A lone cysteine sits midway along the binding site on the flagellar protein FliT from Planctomycetota, on a helical surface that mixes nonpolar and charged side chains.

Target sequence: MQNNTTEVLTDEDARQMTAYLEDLMSRQIQKLQQYDLDAAMRIAEESQSLSEKITQASILSRPGFEEQRDRIQGLYKELCLTIASQRHEVSDKLGQIRTGLRTLGTYAGK

The starting design is a 79-residue minibinder: MRRRRARRAARRLERLLEQAVMQFLQLSLDGEEAREAIRELAEPFPDDPEVRRLYIRAARSYYRKNGFSGRRRRRRRRR

This is the structural model for those sequences.
């Protein structure tokens, strides 16, 4: 049955992993605020891999990790809200472009 | 073209959001915590059906990927 579960990590290793995830998420939010989607997507791939390892090892449910869990949950909420806000902005722009294209098509001579 | 550029950005943001929501839900300790998390994420966008749809897709992916299927009877619709 060994090798079918994640290895047990020390609390020091677990703290390093959670701190790194917090750093990745903060940087992803920063790149999104700069409208750098290429960088945000690259960071997202790395943070997804790390988040999966943290979840598989049940790190954030360990005794003594309540503050790390709260911080990471807050960062994920902020990340999701940031992405959703930018998606909403793009939807508004698409509506404006479609309206403008329809108007221009109607008044080709201006 | 501004329209093509905007559509590409929308698709990329959509993928990012789905991934972020799924990761957020995977850190939840139970299904009640996950439901509350989705409610909090949707609260600022009450009139944005695109964003709400993305949250629902991410939640479905989360439950499917983790083998959790919400077994009251069977499933949601499967048409």
């Amino acid at each position: 049955m060994q090798n079918n579960t994640t290895e047990v990590l020390t609390d020091e290793d677990a703290r390093q992993m959670t701190a790194y995830l917090e750093d990745l998420m903060s940087r992803q939010i920063q790149k999104l605020q700069q409208y750098d989607l290429d960088a945000a997507m690259r960071i997202a791939e790395e943070s997804q891999s790390l988040s999966e390892k943290i979840t598989q090892a049940s790190i954030l449910s360990r005794p003594g990790f309540e503050e790390q869990r709260d911080r990471i949950q807050g960062l994920y909420k902020e990340l999701c809200l940031t992405i959703a806000s930018q998606r909403h902005e793009v939807s508004d722009k698409l509506g404006q472009i479609r309206t403008g294209l329809r108007t221009l098509g109607t008044y080709a001579g201006k | 073209m501004r329209r093509r550029r905007a559509r590409r950005a929308a698709r990329r943001l959509e993928r990012l959001l789905e991934q972020a929501v799924m990761q957020f839900l995977q850190l939840s300790l139970d299904g009640e915590e996950a439901r509350e998390a989705i409610r909090e994420l949707a609260e600022p966008f009450p009139d944005d059906p695109e964003v709400r749809r993305l949250y629902i897709r991410a939640a479905r992916s989360y439950y499917r990927k983790n083998g959790f299927s919400g077994r009251r009877r069977r499933r949601r619709r499967r048409r």

Every structure and outcome here is a computed prediction, and none comes from a binding experiment. The binder's first helix lies along the site, supported by its second and third helices and the loop between them. Each round mutates the baseline, the best design so far. Mutated positions always belong to the binder, and target residues are marked as such.

Round 1. In the first helix, A9 grazes target L37, A10 rests on target R87 and A20 on target L79. What follows from A to G at positions 9 and 10, with A to S at position 20?

Result. The design ranks about the same, and the baseline stays. S20 still meets target L79, while G10 scarcely reaches target R87 and some packing elsewhere fades. These particular alanines appear replaceable.

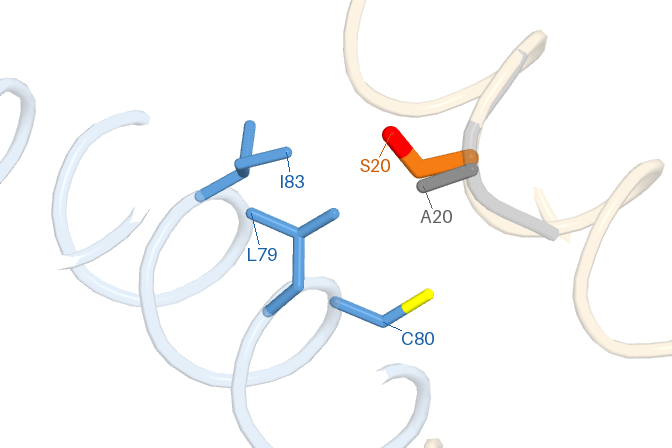
A to S at position 20, with the old side chain gray, the new one orange and target L79, C80 and I83 blue. Dashes in these pictures mark polar contacts in a single prediction; the text goes by what most predictions agree on, which may be fewer bonds.

Round 2. R2 brushes target I97, and E50 in the third helix forms a salt bridge with target R87. What do R to Y at position 2 and E to D at position 50 do?

Result. The ranking hardly moves, so neither is kept. Y2 finds no lasting partner, and D50 preserves the salt bridge, suggesting that either acid can reach.

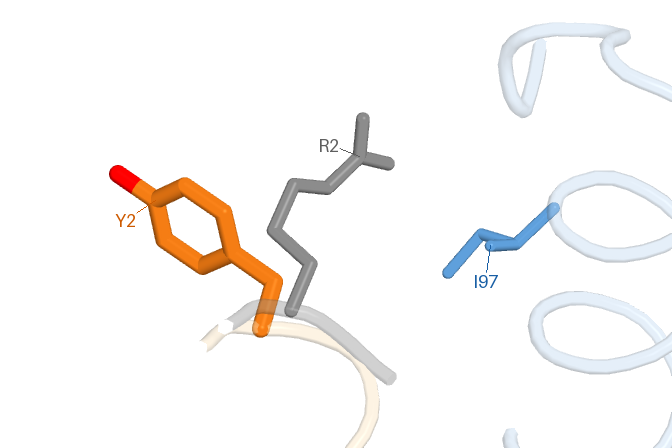
R to Y at position 2, with target I97.

Round 3. L17 in the first helix lies against target C80, I83 and A84, while E33 in the second just reaches target R69. How do L to D at position 17 and E to H at position 33 fare?

Result. This pair ranks lower than the baseline. D17 keeps target I83 and bridges to target R87 but leaves target C80 and A84, and H33 has no stable contact. Placing a charge on a nonpolar patch probably costs more than the bridge repays.

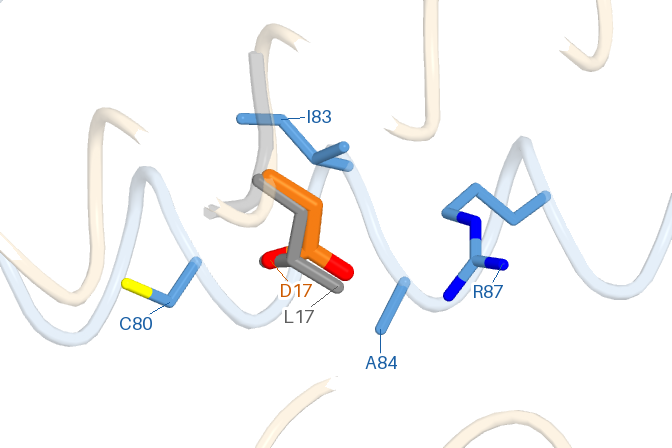
L to D at position 17, with target C80, I83, A84 and R87.

Round 4. L13 in the first helix nestles among target L37, I83, Q86 and R87, and A20 meets target L79. What comes of L to F at position 13 with A to G at position 20?

Result. The variant ranks worse and is dropped. F13 retains those neighbours and adds target V90, while G20 loses target L79. The ring may crowd its site, or glycine may loosen the helix; this round cannot separate the two.

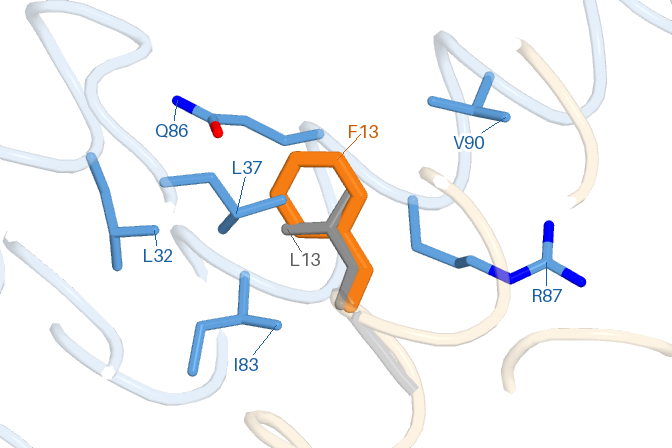
L to F at position 13, with target L37, I83, Q86, R87 and V90.

Round 5. In the first helix, A6 touches target L94 and E14 skims target R87, the salt-bridge partner of E50. What happens with A to L at position 6, E to D at position 14 and E to A at position 50?

Result. The design ranks higher and becomes the baseline. L6 spreads over target V90, K93 and L94, and D14 takes over the bridge to target R87. Broader nonpolar cover and a better-placed acid are both plausible causes.

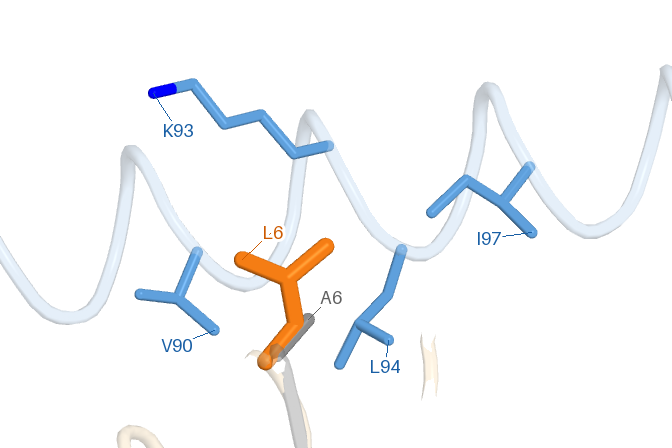
A to L at position 6, with target V90, K93, L94 and I97.

Round 6. R3 grazes target L94, I97 and L101. At the first helix's far end, L27 contacts target I72, Q73 and Y76, and second-helix E40 pairs with target K77. What of R to L at position 3, L to V at position 27 and E to L at position 40?

Result. It ranks level with the baseline, which stands. V27 meets target L60 and Y76 and keeps a backbone hydrogen bond to target R69, while L3 stays marginal. L40 gives up the salt bridge, which seems dispensable.

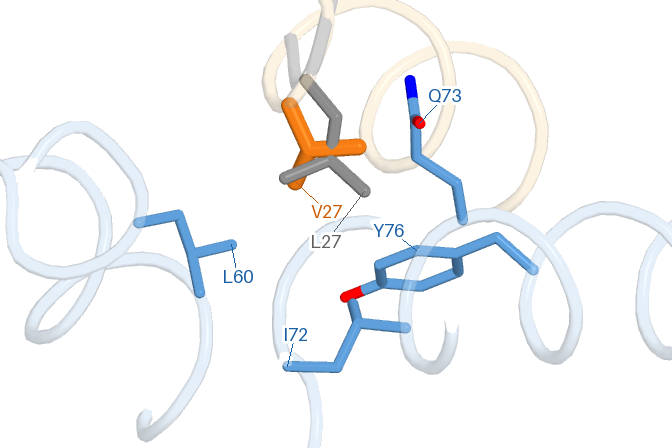
L to V at position 27, with target L60, I72, Q73 and Y76.

Round 7. R4 has no regular partner, E40 bridges to target K77, and L41 sits against target K77, C80 and L81. Where do R to F at position 4, E to K at position 40 and L to M at position 41 leave the design?

Result. Its rank is essentially unchanged, and nothing carries forward. M41 covers the same residues, while F4 and K40 make no sustained contact. Tolerance of a reversed charge again suggests that position 40 matters little.

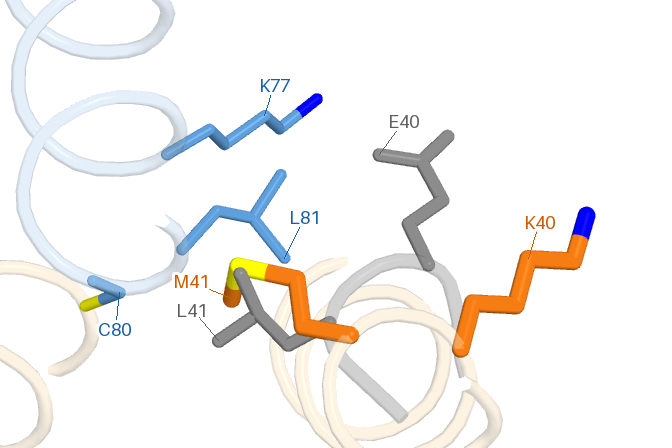
L to M at position 41 and E to K at position 40, with target K77, C80 and L81.

Round 8. Along the first helix, R3 only skims the target, Q23 hydrogen-bonds to target S51 and touches target Y76, and F24 covers target Q73, Y76, K77 and C80. What follows from R to P at position 3, Q to E at position 23 and F to L at position 24?

Result. Together they rank better, and all enter the baseline. P3 settles on target I97, E23 stays on target Y76, and L24 retains target Q73, Y76 and K77. Proline may suit the start of the helix, and leucine may fit more easily than a ring, but no mutation is isolated.

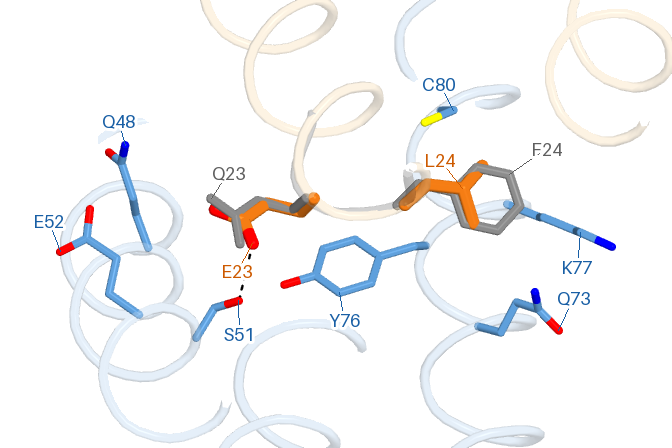
F to L at position 24 and Q to E at position 23, with target S51, Q73, Y76, K77 and C80.

Round 9. A10 rests on target R87, loop residue F45 on target A84, S85 and H88, and third-helix Y55 brushes target C80 and A84. How do A to D at position 10, F to V at position 45 and Y to V at position 55 compare?

Result. The design ranks far lower and is discarded. D10 gains a salt bridge to target R87, but V45 hardly reaches the target and V55 loses touch. Shrinking both aromatic residues probably leaves the area around target A84 poorly filled.

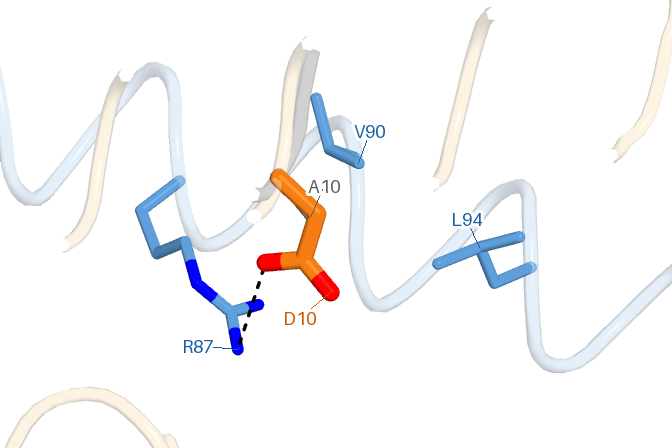
A to D at position 10, with target R87, V90 and L94.

Round 10. A10 touches target R87, whereas A37 in the second helix has no consistent contact. What is the effect of A to G at position 10 with A to I at position 37?

Result. The two designs rank alike, so the baseline holds. G10 only grazes target R87 and V90, and I37 does likewise with target Q73 and K77. As in round 1, the methyl group at position 10 seems to add little.

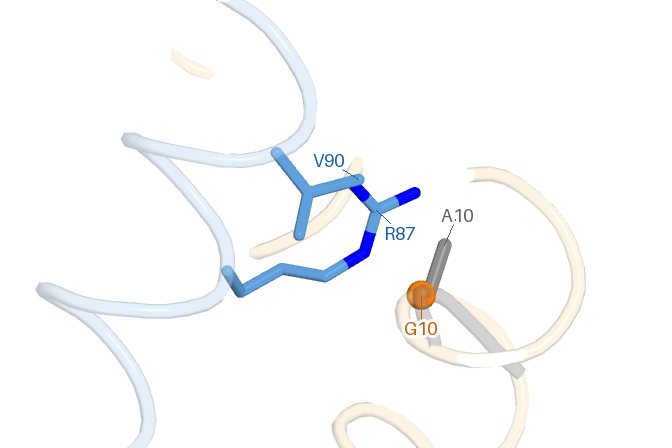
A to G at position 10, with target R87 and V90.

Round 11. E23 lies on target Y76, L24 on target Q73, Y76 and K77, and A50 skims target R87 and S91. What happens on restoring the starting residues, E to Q at position 23, L to F at position 24 and A to E at position 50?

Result. The reversion ranks worse and is not kept. Contacts at these positions change little and do not explain why, though binder L29 and E33 lose their hold on target R69. E50 does not regain its bridge, perhaps because D14 now occupies target R87.

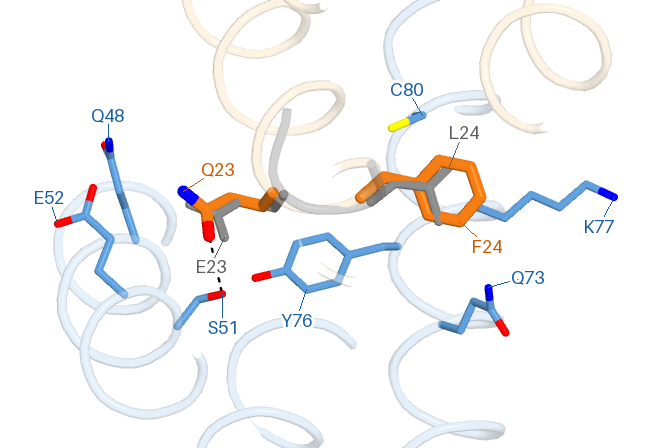
L to F at position 24 and E to Q at position 23, with target S51, Q73, Y76 and K77.

Round 12. L41 now contacts target C80 and L81, and F45 covers target A84, S85 and H88. What do L to V at position 41 and F to M at position 45 bring?

Result. The pair ranks higher, giving a new baseline. V41 touches target K77, C80 and L81, and M45 lies on target L81, A84 and S85. Nearby, binder P46 gains target H88 and binder D48 hydrogen-bonds to target S91. A smaller residue at 41 and a flexible one at 45 may let the loop settle closer.

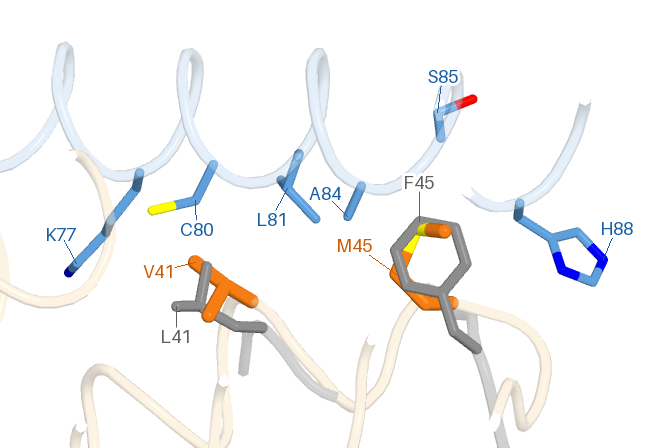
F to M at position 45 and L to V at position 41, with target K77, C80, L81, A84, S85 and H88.

Round 13. S28, in the loop after the first helix, brushes target R69, and A37 has no firm partner. How do S to P at position 28 and A to I at position 37 fare?

Result. They rank lower, leaving the baseline in place. P28 engages target L60 and R69, and I37 meets target Q73, but binder L17, V21 and E23 lose target A84, C80 and S51 respectively. Since I37 is tolerated in round 10, proline is the likelier cause, perhaps by shifting the first helix.

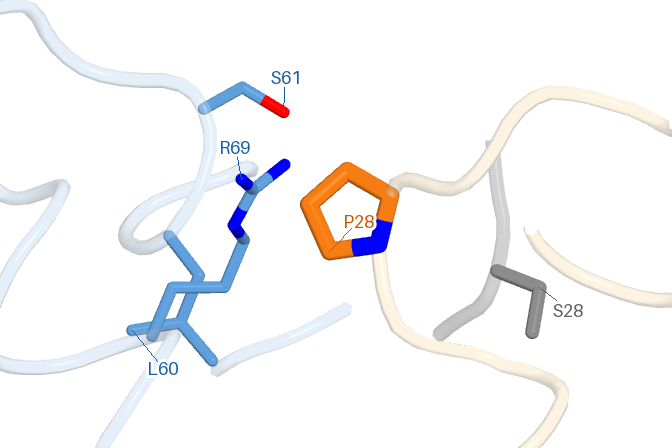
S to P at position 28, with the old binder laid onto the new pose beside target L60, S61 and R69.

Round 14. A9 skims target L37 and V90, first-helix Q19 touches target Q48 and hydrogen-bonds to the backbone of target A44, and R77 in the binder's tail has no lasting contact. What comes of A to T at position 9, Q to M at position 19 and R to A at position 77?

Result. No real change in rank follows, and none is adopted. T9 stays peripheral and A77 stays free. M19 rests on target A44 and Q48, which may offset the lost hydrogen bond.

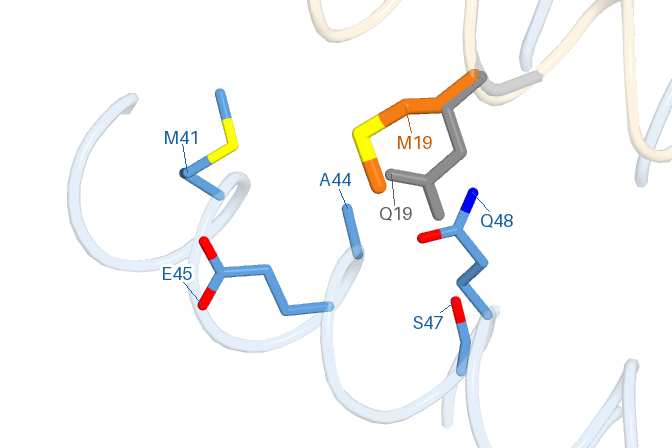
Q to M at position 19, with target M41, A44 and Q48.

Round 15. Loop residue D48 hydrogen-bonds to target H88 and S91, while R76 in the binder's tail has no regular partner. What follows from D to L at position 48 and R to Y at position 76?

Result. This variant ranks far worse and is set aside. L48 touches target R87 and H88, but its side chain cannot hydrogen-bond, and binder L17, V21 and M45 each lose some packing. With the new tyrosine off the interface, the loss of a polar anchor is the probable reason.

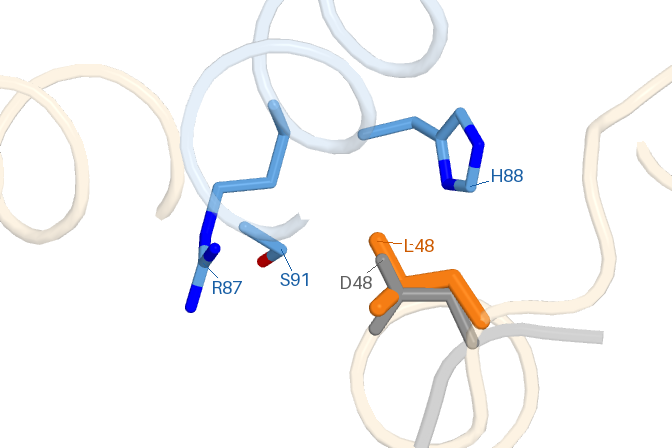
D to L at position 48, with target R87, H88 and S91.

Round 16. A9 lightly meets target L37 and V90, S28 grazes target R69, and V41 sits on target K77, C80 and L81. What of A to T at position 9, S to P at position 28 and V to L at position 41?

Result. The baseline stays, as the combination ranks lower. T9 and L41 keep the same neighbours. P28 again engages target L60 and R69, while binder L27 and L29 release that arginine. Proline is a suspect once more, though leucine may contribute.

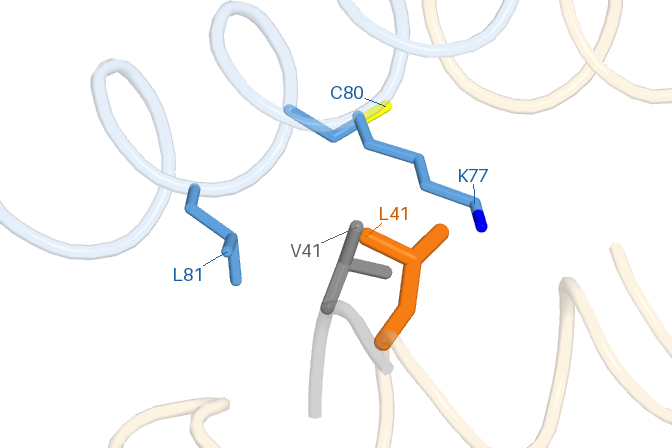
V to L at position 41, with target K77, C80 and L81.

Round 17. L16 lies against target M41 and I83, L17 against target C80, I83 and A84, and loop residue L29 against target R69. How do L to M at position 16, L to V at position 17 and L to A at position 29 compare?

Result. The design ranks worse and is dropped. M16 adds target L32, A40 and A44, but V17 keeps only target I83, and A29 scarcely reaches target R69. As in round 3, withdrawing from target C80 and A84 is a likely cost.

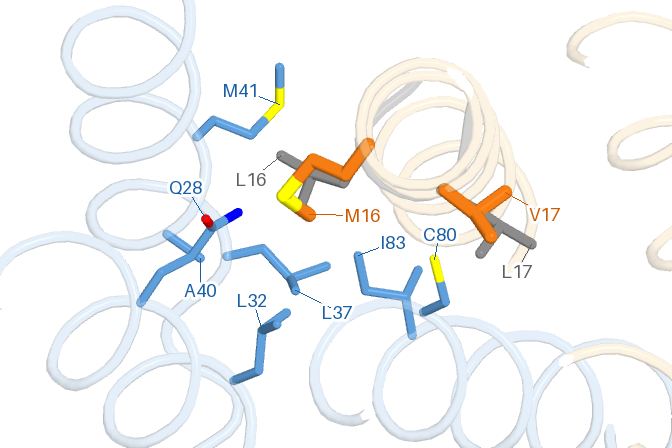
L to M at position 16 and L to V at position 17, with target L32, A40, M41, C80 and I83.

Round 18. A9 brushes target L37 and V90, and V51 in the third helix presses on target A84 and R87. What happens with A to T at position 9 and V to A at position 51?

Result. It ranks far lower, and the baseline is retained. A51 loses steady contact, and binder L17, V21 and M45 let go of target A84, C80 and L81 respectively. T9 remains peripheral and is tolerated in round 14, so the likely cause is the missing valine, which may brace the surrounding packing.

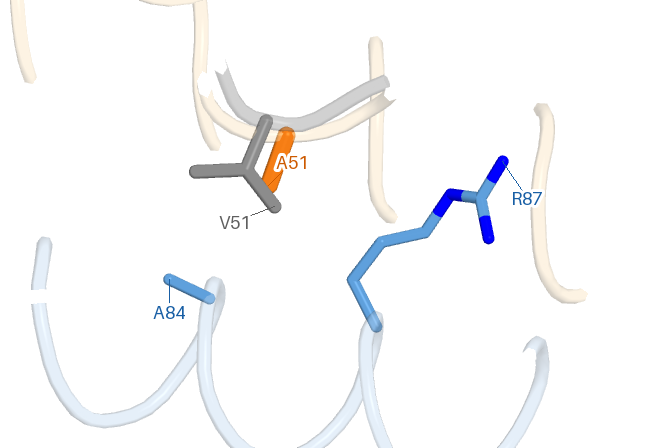
V to A at position 51, with target A84 and R87.

The best design overall is the baseline from round 12, which ranks far better than the start and has a confidently predicted interface. It carries P3, L6, D14, E23, L24, V41, M45 and A50.

Final sequence: MRPRRLRRAARRLDRLLEQAVMELLQLSLDGEEAREAIREVAEPMPDDPAVRRLYIRAARSYYRKNGFSGRRRRRRRRR

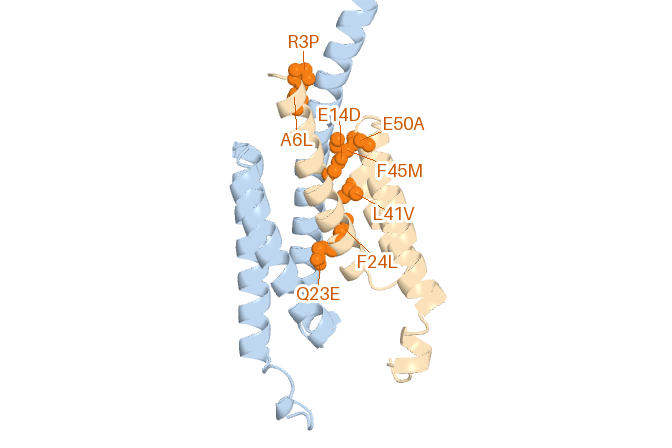
The whole final complex, with the target pale blue, the binder pale orange and side chains that differ from the start as orange spheres.

The predictions favor a binder that closely covers target C80, L81, I83 and A84 with nonpolar side chains: leucine at 17, valine at 51, and valine at 41 paired with methionine at 45, alongside L13, L16 and V21. Toward the ends of the first helix, the favored combinations place P3 on target I97, L6 over target V90 and L94, and E23 and L24 beside target Y76. Among polar contacts, they favor aspartate at 48 for hydrogen bonds to target H88 and S91, and aspartate at 14 facing target R87. Positions 9, 10, 19 and 40 appear more forgiving.

The predictions argue against shrinking or charging position 17, shrinking 51, or making 48 nonpolar. Proline at 28 is also suspect, as are valines at 45 and 55 together and phenylalanine at 13 with glycine at 20. In these models, an added salt bridge or extra contact at the rim does not make up for looser packing around the target's cysteine and nearby A84.